Biochemist: The surface our minibinder covers on ribosome-recycling factor from Picosynechococcus sp. combines strand and helix residues with aromatic side chains in loops.

The target sequence is: MQLSELRENMQKTIEATQRSFNTLRTGRASASLLDRITVEYYGAETPLKSLASISTPDSSTIMIQPFDRGSLSDVERAISMSDLGLTPNNDGTNIRLNIPPLTKERRQELVKTAGKLAEEGKVALRNIRRDAIDDVRKQEKNSDISEDESRSLQDDIQKVTDEFTTKIDDLLKIKEKDIMTV

The 72-residue starting binder is: SNEEVNANGETEEERRLREAMRREMQGVMRRFHRIMRRRKERHGKVTEREKRIFKTMIRFYISFEDLMDLLA

Computed backbone of the complex, before any changes:
Amino acid sequence: MQLSELRENMQKTIEATQRSFNTLRTGRASASLLDRITVEYYGAETPLKSLASISTPDSSTIMIQPFDRGSLSDVERAISMSDLGLTPNNDGTNIRLNIPPLTKERRQELVKTAGKLAEEGKVALRNIRRDAIDDVRKQEKNSDISEDESRSLQDDIQKVTDEFTTKIDDLLKIKEKDIMTV
Amino acid sequence: SNEEVNANGETEEERRLREAMRREMQGVMRRFHRIMRRRKERHGKVTEREKRIFKTMIRFYISFEDLMDLLA
């Protein structure tokens, strides 16, 4: 395996780990919380995000500004009937959602989950490393490379693996800080 | 510098243009809904033609948002 191919495979693992972190809700306002909400409008189940401007004026507030003021009560009802557990505040023009802070206990659970996801990413990196090392050892046994070349490549593979393992640790630290920020 | 890019490869000017286009499209959507309200009032009900227009409006907006996401 070429070192560039090794880096590419490990980078894919980093990206997958980041995507798994992004599934953990931090208790802060995000428009993505509303992605699954639909409203029946003009005879069709229509995504809320198609019917309104959605913004987050601060970390605890989602602002929903329907393009059609006549849809305001329908939007409010759809949110109330959803499993979000949030009470919409309708001021006659816009709807505001207040995102309650997560408890310390829940935040600690999310940190533990993030740690598990990071470990899964590291396991994936170690598997990629093992396959790369096996390939180098096969090349040595077949006399495609010398013993010295094999040892040098194995050292390089380990260095790249350590680099990407550190990247996972850094991503985890950022995610843990994000989860614990009130 | 006009060559400086963010983590996604987008320049600051490109980001401003994209955000401006999104705001303009939201204004367009508000105007479409105003037209739809006038049509509903004139007809007294939501007709099958209004439903077809609405579905087309929404498909258009979804495609626009997909394009904005691709540009980001």

How do they meet?

Structural biologist: The binder's first helix lies mainly against target Phe67, while its second covers target Tyr41, Tyr42, Thr46, Ser50 and Leu51. These structures, and every verdict on whether binding rises, falls or holds, are computed rather than measured.

Biochemist: The first trial is H33F. What happens to that first-helix position?

Structural biologist: Binder His33 rests against target Phe67 and Asp68. With phenylalanine, predicted affinity increases, and this becomes the working design. The new ring keeps both neighbours and reaches target Tyr41, so a larger, nonpolar ring probably suits this aromatic patch better.

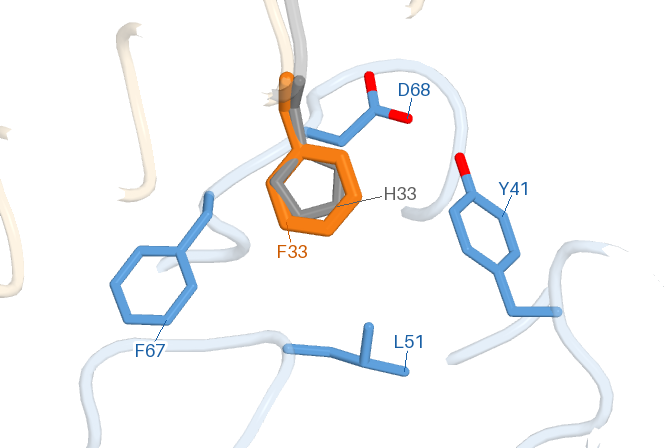
H33F is shown with the old side chain in gray, the new one in orange, and target Tyr41, Leu51, Phe67 and Asp68 in blue. Here and below, any dashes link polar atoms that lie close in one sampled model; some don't hold up in repeat predictions, and the text doesn't count them.

Biochemist: What about R30N, one turn earlier?

Structural biologist: Binder Arg30 lies against target Phe67. Computed binding goes down sharply, and the variant cannot be placed reliably on the target. Arginine can lay its long chain and positive charge against an aromatic ring, which short, neutral asparagine probably cannot imitate.

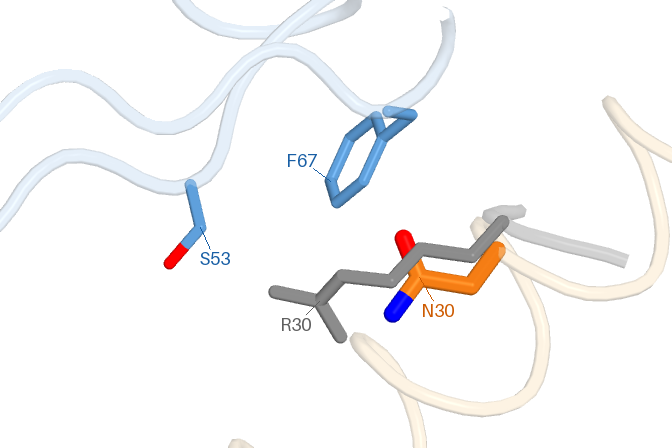
R30N is shown beside target Ser53 and Phe67.

Biochemist: And F33W/Y61S, with a mutation in each helix?

Structural biologist: Binder Phe33 touches target Tyr41, Phe67 and Asp68, while binder Tyr61 meets target Ser50 and Phe67. The pair brings a large predicted loss, with no dependable model of the complex. Tryptophan may crowd its site, or serine may leave a gap; this trial cannot separate the two.

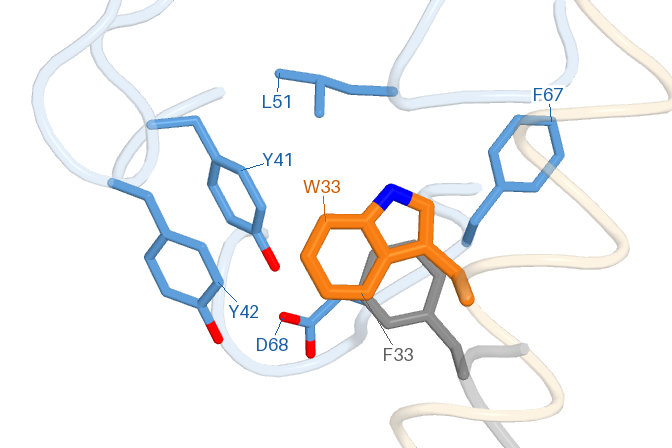
F33W is shown among target Tyr41, Tyr42, Leu51, Phe67 and Asp68.

Biochemist: How does E50A fare, in the second helix?

Structural biologist: Binder Glu50 only grazes target Tyr42. The alanine variant is a poorer predicted binder. It still brushes that tyrosine, which gains a hydrogen bond from the backbone of binder Met36, and binder Phe33 reaches target Leu51. These contacts do not explain the loss.

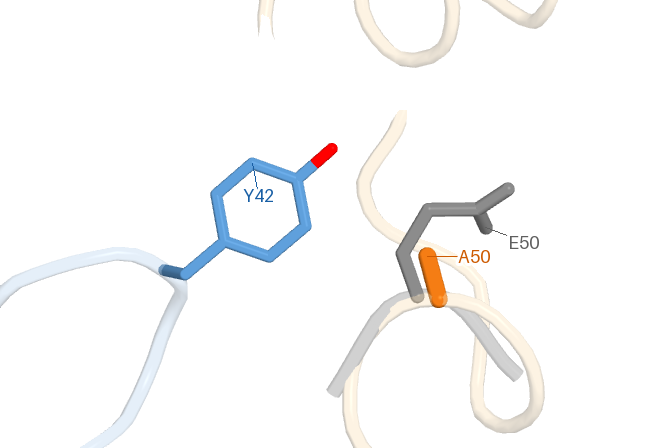
E50A is shown near target Tyr42, with the old binder laid onto the new pose.

Biochemist: What does F54I do, a turn further along?

Structural biologist: Binder Phe54 spans target Tyr41, Tyr42, Thr46 and Leu51. Predicted affinity decreases. Of those partners, isoleucine keeps only Tyr42, and binder Ile58 and Met36 also lose contacts. Binder Lys55 gains a hydrogen bond to the backbone of target Tyr42, apparently too little to make up for the shorter side chain's lost reach.

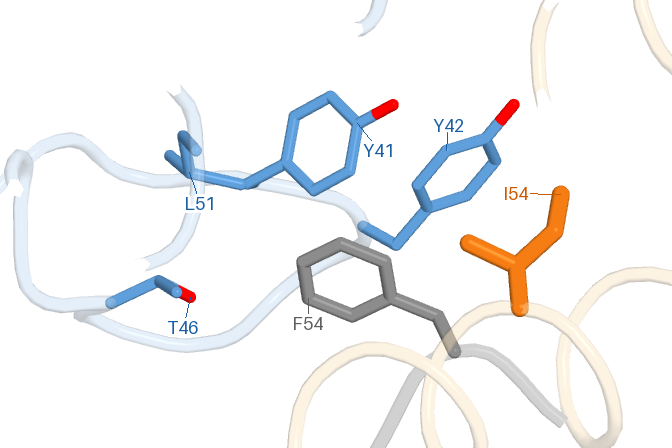
F54I is shown with target Tyr41, Tyr42, Thr46 and Leu51.

Biochemist: And I58Q, on the same helix?

Structural biologist: Binder Ile58 sits against target Thr46 and Ser50. Glutamine is expected to reduce affinity greatly, and no trustworthy bound arrangement emerges. Although both target residues carry hydroxyls, their carbon atoms may form a surface best matched by a compact, nonpolar side chain.

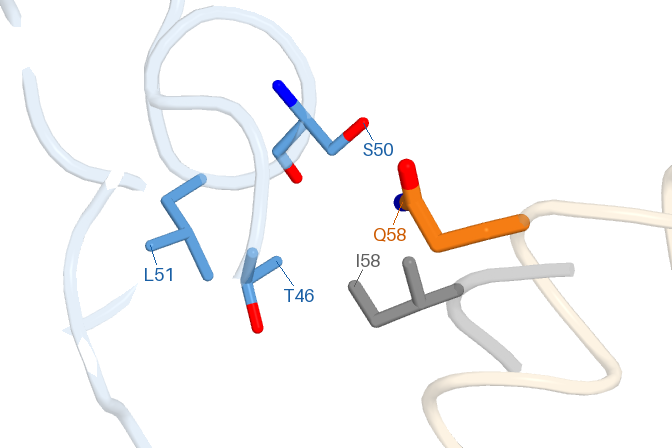
I58Q is shown by target Thr46, Ser50 and Leu51, with the variant laid onto the earlier design's pose.

Biochemist: Y61H exchanges one ring for another. What follows?

Structural biologist: Binder Tyr61 bridges target Ser50 and Phe67. Computed binding goes down steeply, leaving the binder's placement uncertain. Histidine, like the serine tried earlier, may be too small to cover both.

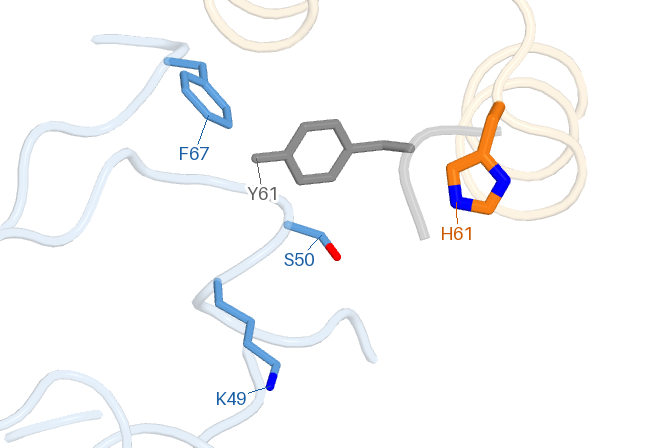
Y61H is shown near target Lys49, Ser50 and Phe67, superimposed on the earlier design's pose.

Biochemist: Back at binder position 50, what about E50I?

Structural biologist: The glutamate has only that glancing contact with target Tyr42. Isoleucine gives a large predicted loss, even though it sits more closely against the tyrosine and binder Phe33 reaches target Leu51. Since alanine also loses, the glutamate's charge or polarity may matter in a way the contacts do not show.

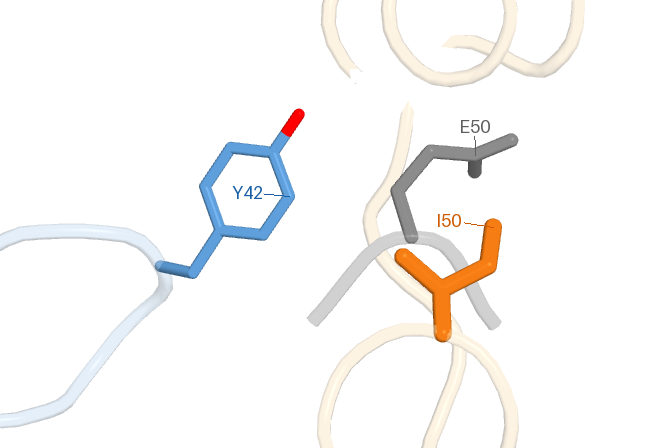
E50I is shown next to target Tyr42.

Biochemist: R30D reverses a charge. How does it come out?

Structural biologist: It replaces the binder arginine resting on target Phe67. Predicted affinity decreases greatly, and the complex cannot be modelled with confidence. Aspartate is short like asparagine, and its negative charge is probably a poor partner for an electron-rich ring face.

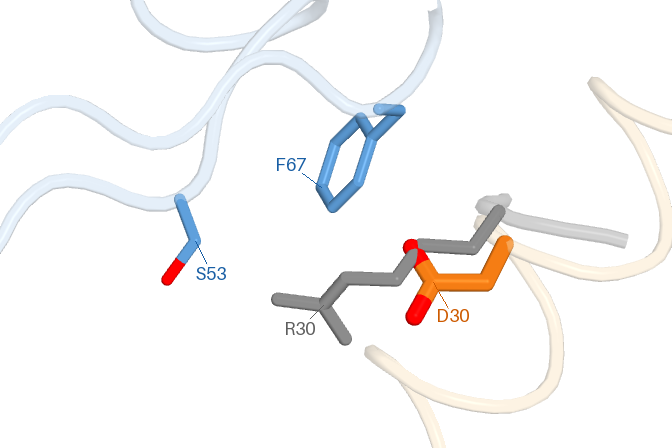
R30D is shown with target Ser53 and Phe67.

Biochemist: What about R37W, further along the first helix?

Structural biologist: Binder Arg37 just skims target Tyr42. The variant is a far poorer predicted binder, with no clear position on the target. So slight a contact does not explain that, though lost charge or added bulk could contribute.

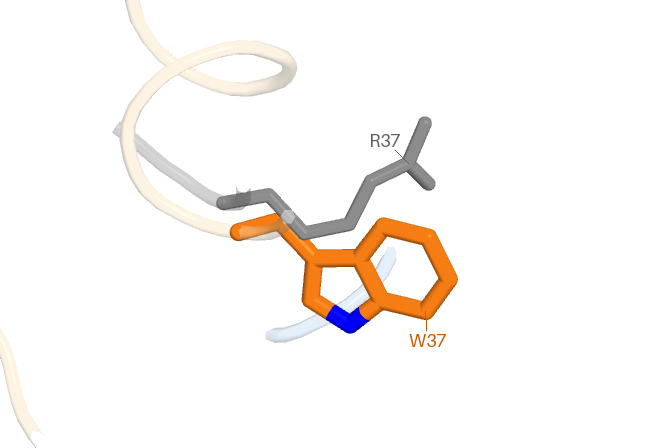
R37W is shown on the earlier design's pose, with no target residue close enough to draw.

Biochemist: And K51E, in the second helix?

Structural biologist: Binder Lys51 sits at the fringe of target Tyr42. Computed binding goes down a long way. Glutamate stays equally peripheral, but binder Phe54 loses target Thr46 and Leu51. That shift may outweigh the additions, which include a salt bridge between binder Arg37 and target Asp68.

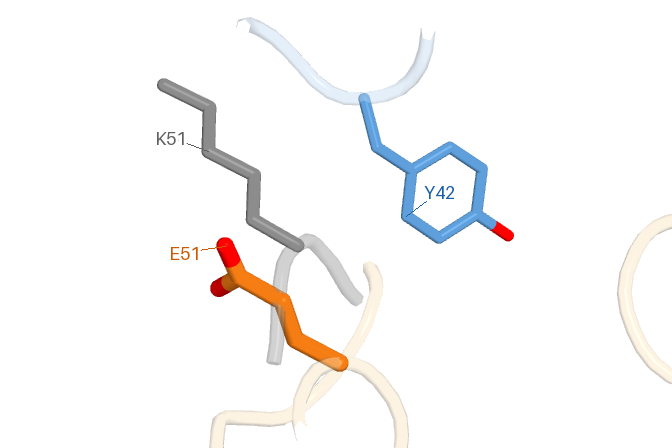
K51E is shown beside target Tyr42.

Biochemist: What happens with Q26M, in the first helix?

Structural biologist: Binder Gln26 hydrogen-bonds to target Ser53 and touches target Phe67. The result is a large predicted loss. Methionine touches both but gives up the hydrogen bond, and binder Ile58 loses target Thr46. Despite new contacts elsewhere, a polar partner for that serine seems valuable.

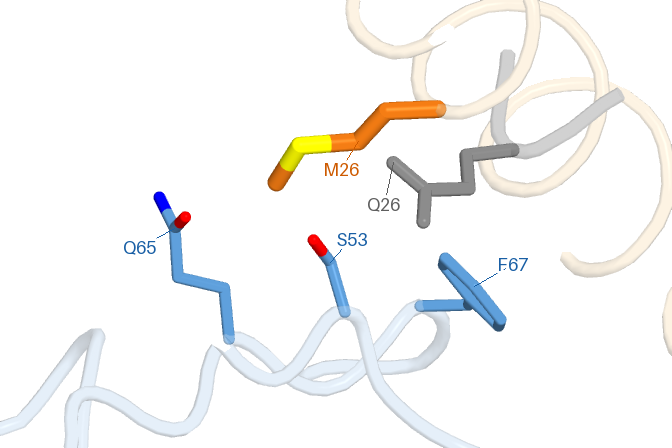
Q26M is shown with target Ser53, Gln65 and Phe67.

Biochemist: How does R30E compare with the working design?

Structural biologist: Again the starting point is binder Arg30 against target Phe67. Glutamate is expected to reduce affinity severely. It keeps the ring contact, and the backbone of binder Met36 gains a hydrogen bond to target Tyr42. Merely reaching the ring therefore looks insufficient, and arginine's positive charge probably matters.

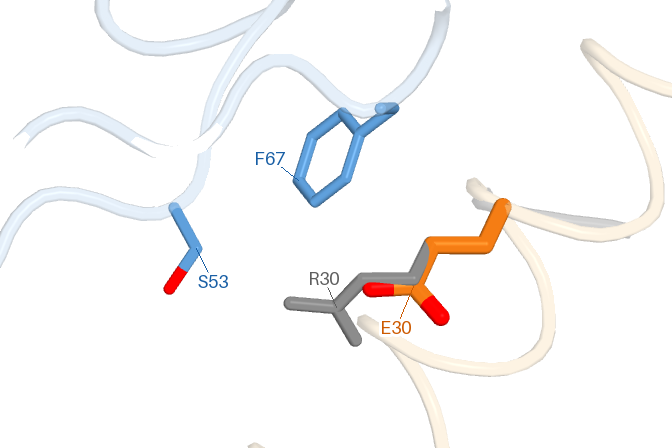
R30E is shown alongside target Ser53 and Phe67.

Biochemist: What about E65L, late in the second helix?

Structural biologist: Binder Glu65 has no lasting contact with the target. Computed binding goes up with leucine, so the mutation joins H33F in the working design. Binder Leu65 meets target Lys49, probably along the lysine's hydrocarbon stem. Binder Ile62 also gains target Pro47 and Ser50, and binder Phe33 gains target Leu51, suggesting a broader buried surface.

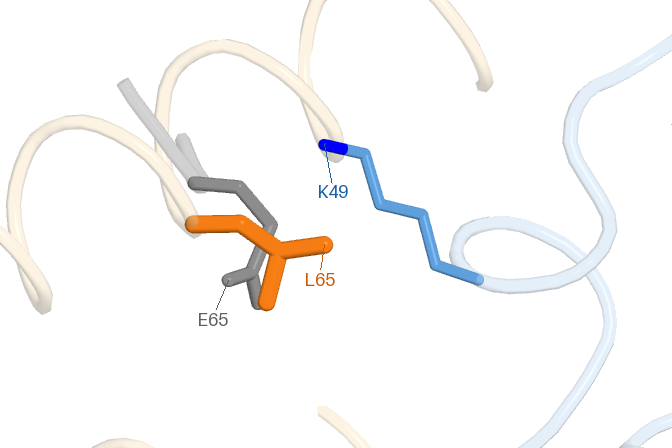
E65L is shown next to target Lys49.

Biochemist: And Q26E/I62L together?

Structural biologist: Binder Gln26 touches target Ser53 and Phe67, hydrogen-bonding to the serine, while binder Ile62 meets target Pro47 and Ser50. The pair gives a predicted gain, and both enter the working design. Binder Glu26 keeps the glutamine's interactions, and binder Leu62 adds target Lys49. Leucine's shape may fit better, but neither mutation can be credited alone. Binder Arg37 also comes near the like charge of target Arg69.

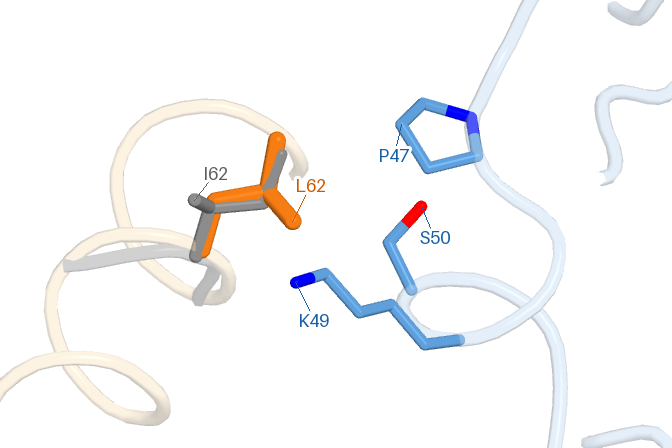
I62L is shown with target Pro47, Lys49 and Ser50.

Biochemist: What does E26L/R30L do to the first helix's contacts?

Structural biologist: Both binder residues touch target Phe67, and Glu26 holds the hydrogen bond to target Ser53. Predicted affinity decreases sharply, with no reliable structure to inspect. Leucines supply neither that bond nor a positive charge, so either mutation, or both, could be responsible.

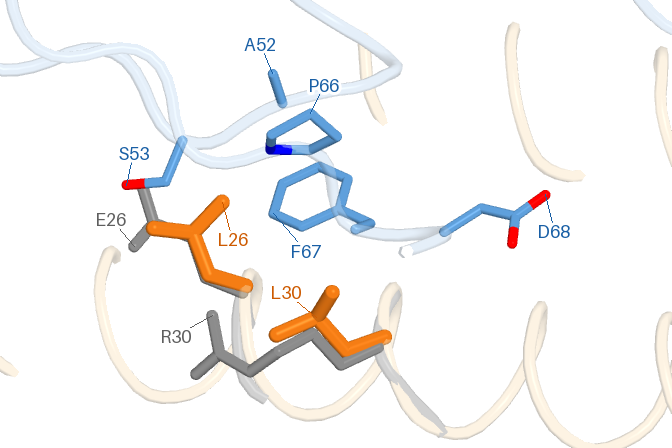
E26L/R30L is shown near target Ser53, Pro66 and Phe67, laid onto the earlier design's pose.

Biochemist: How about F54K?

Structural biologist: Binder Phe54 still contacts target Tyr41, Tyr42, Thr46 and Leu51. Computed binding is essentially unchanged, and the working design keeps phenylalanine. Lysine lies against both tyrosines, hydrogen-bonds to target Tyr42 and forms a salt bridge with target Asp68. Binder Lys55 also engages the tyrosines, while binder Glu26 and Phe33 lose some packing. The new interactions appear to balance the lost ones.

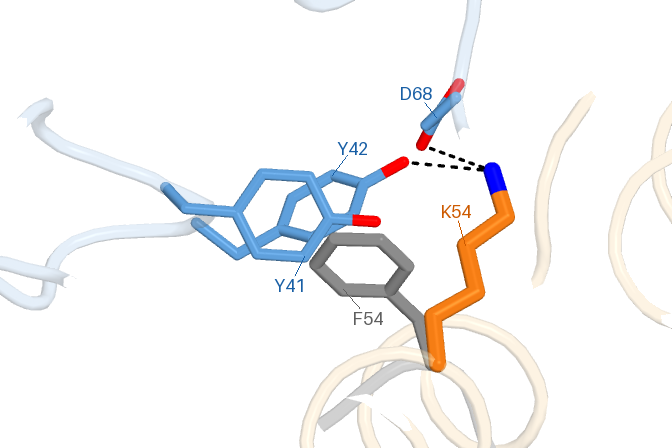
F54K is shown with target Tyr41, Tyr42 and Asp68, with the old binder laid onto the new pose.

Biochemist: And I58Y?

Structural biologist: Binder Ile58 rests on target Thr46 and Ser50. Tyrosine makes a much poorer predicted binder. It keeps both partners and reaches target Pro47, but binder Leu62 loses that proline. The ring may displace its neighbour, which, together with the glutamine result, suggests a site for something compact and nonpolar.

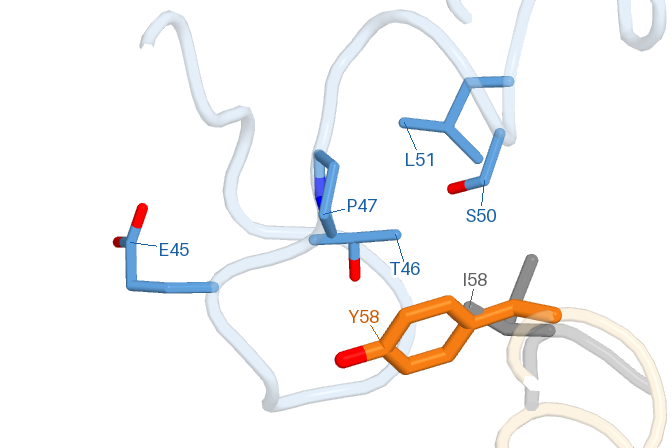
I58Y is shown among target Glu45, Thr46, Pro47, Ser50 and Leu51.

Biochemist: Which design ranks highest overall?

Structural biologist: The one carrying Q26E/H33F/I62L/E65L, a far better predicted binder than the start, with a confidently modelled interface. Its sequence is: SNEEVNANGETEEERRLREAMRREMEGVMRRFFRIMRRRKERHGKVTEREKRIFKTMIRFYLSFLDLMDLLA

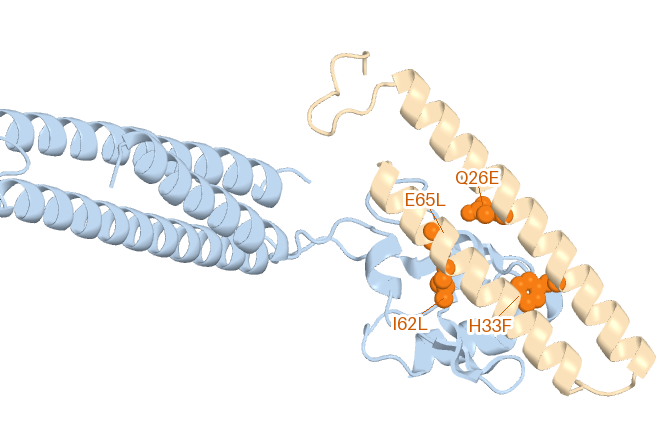
The whole final complex is shown with the target in pale blue, the binder in pale orange and the Q26E/H33F/I62L/E65L side chains as orange spheres.

Biochemist: So what does this target want from a binder?

Structural biologist: The predictions favor surrounding target Phe67 with binder Phe33, Tyr61 and Arg30, and offering target Ser53 a hydrogen-bond partner at binder position 26. Binder position 54 seems to need enough reach for both target tyrosines, from phenylalanine or lysine. Along target Thr46 to Ser50, they favor compact Ile58 followed by leucines at binder positions 62 and 65.

In the binder, they argue against short or acidic residues at 30, isoleucine at 54, polar or bulky ones at 58, and smaller ones at 61. They also favor keeping binder Arg37, Glu50 and Lys51, where each replacement tried lowers predicted affinity, however slight the original contact looks.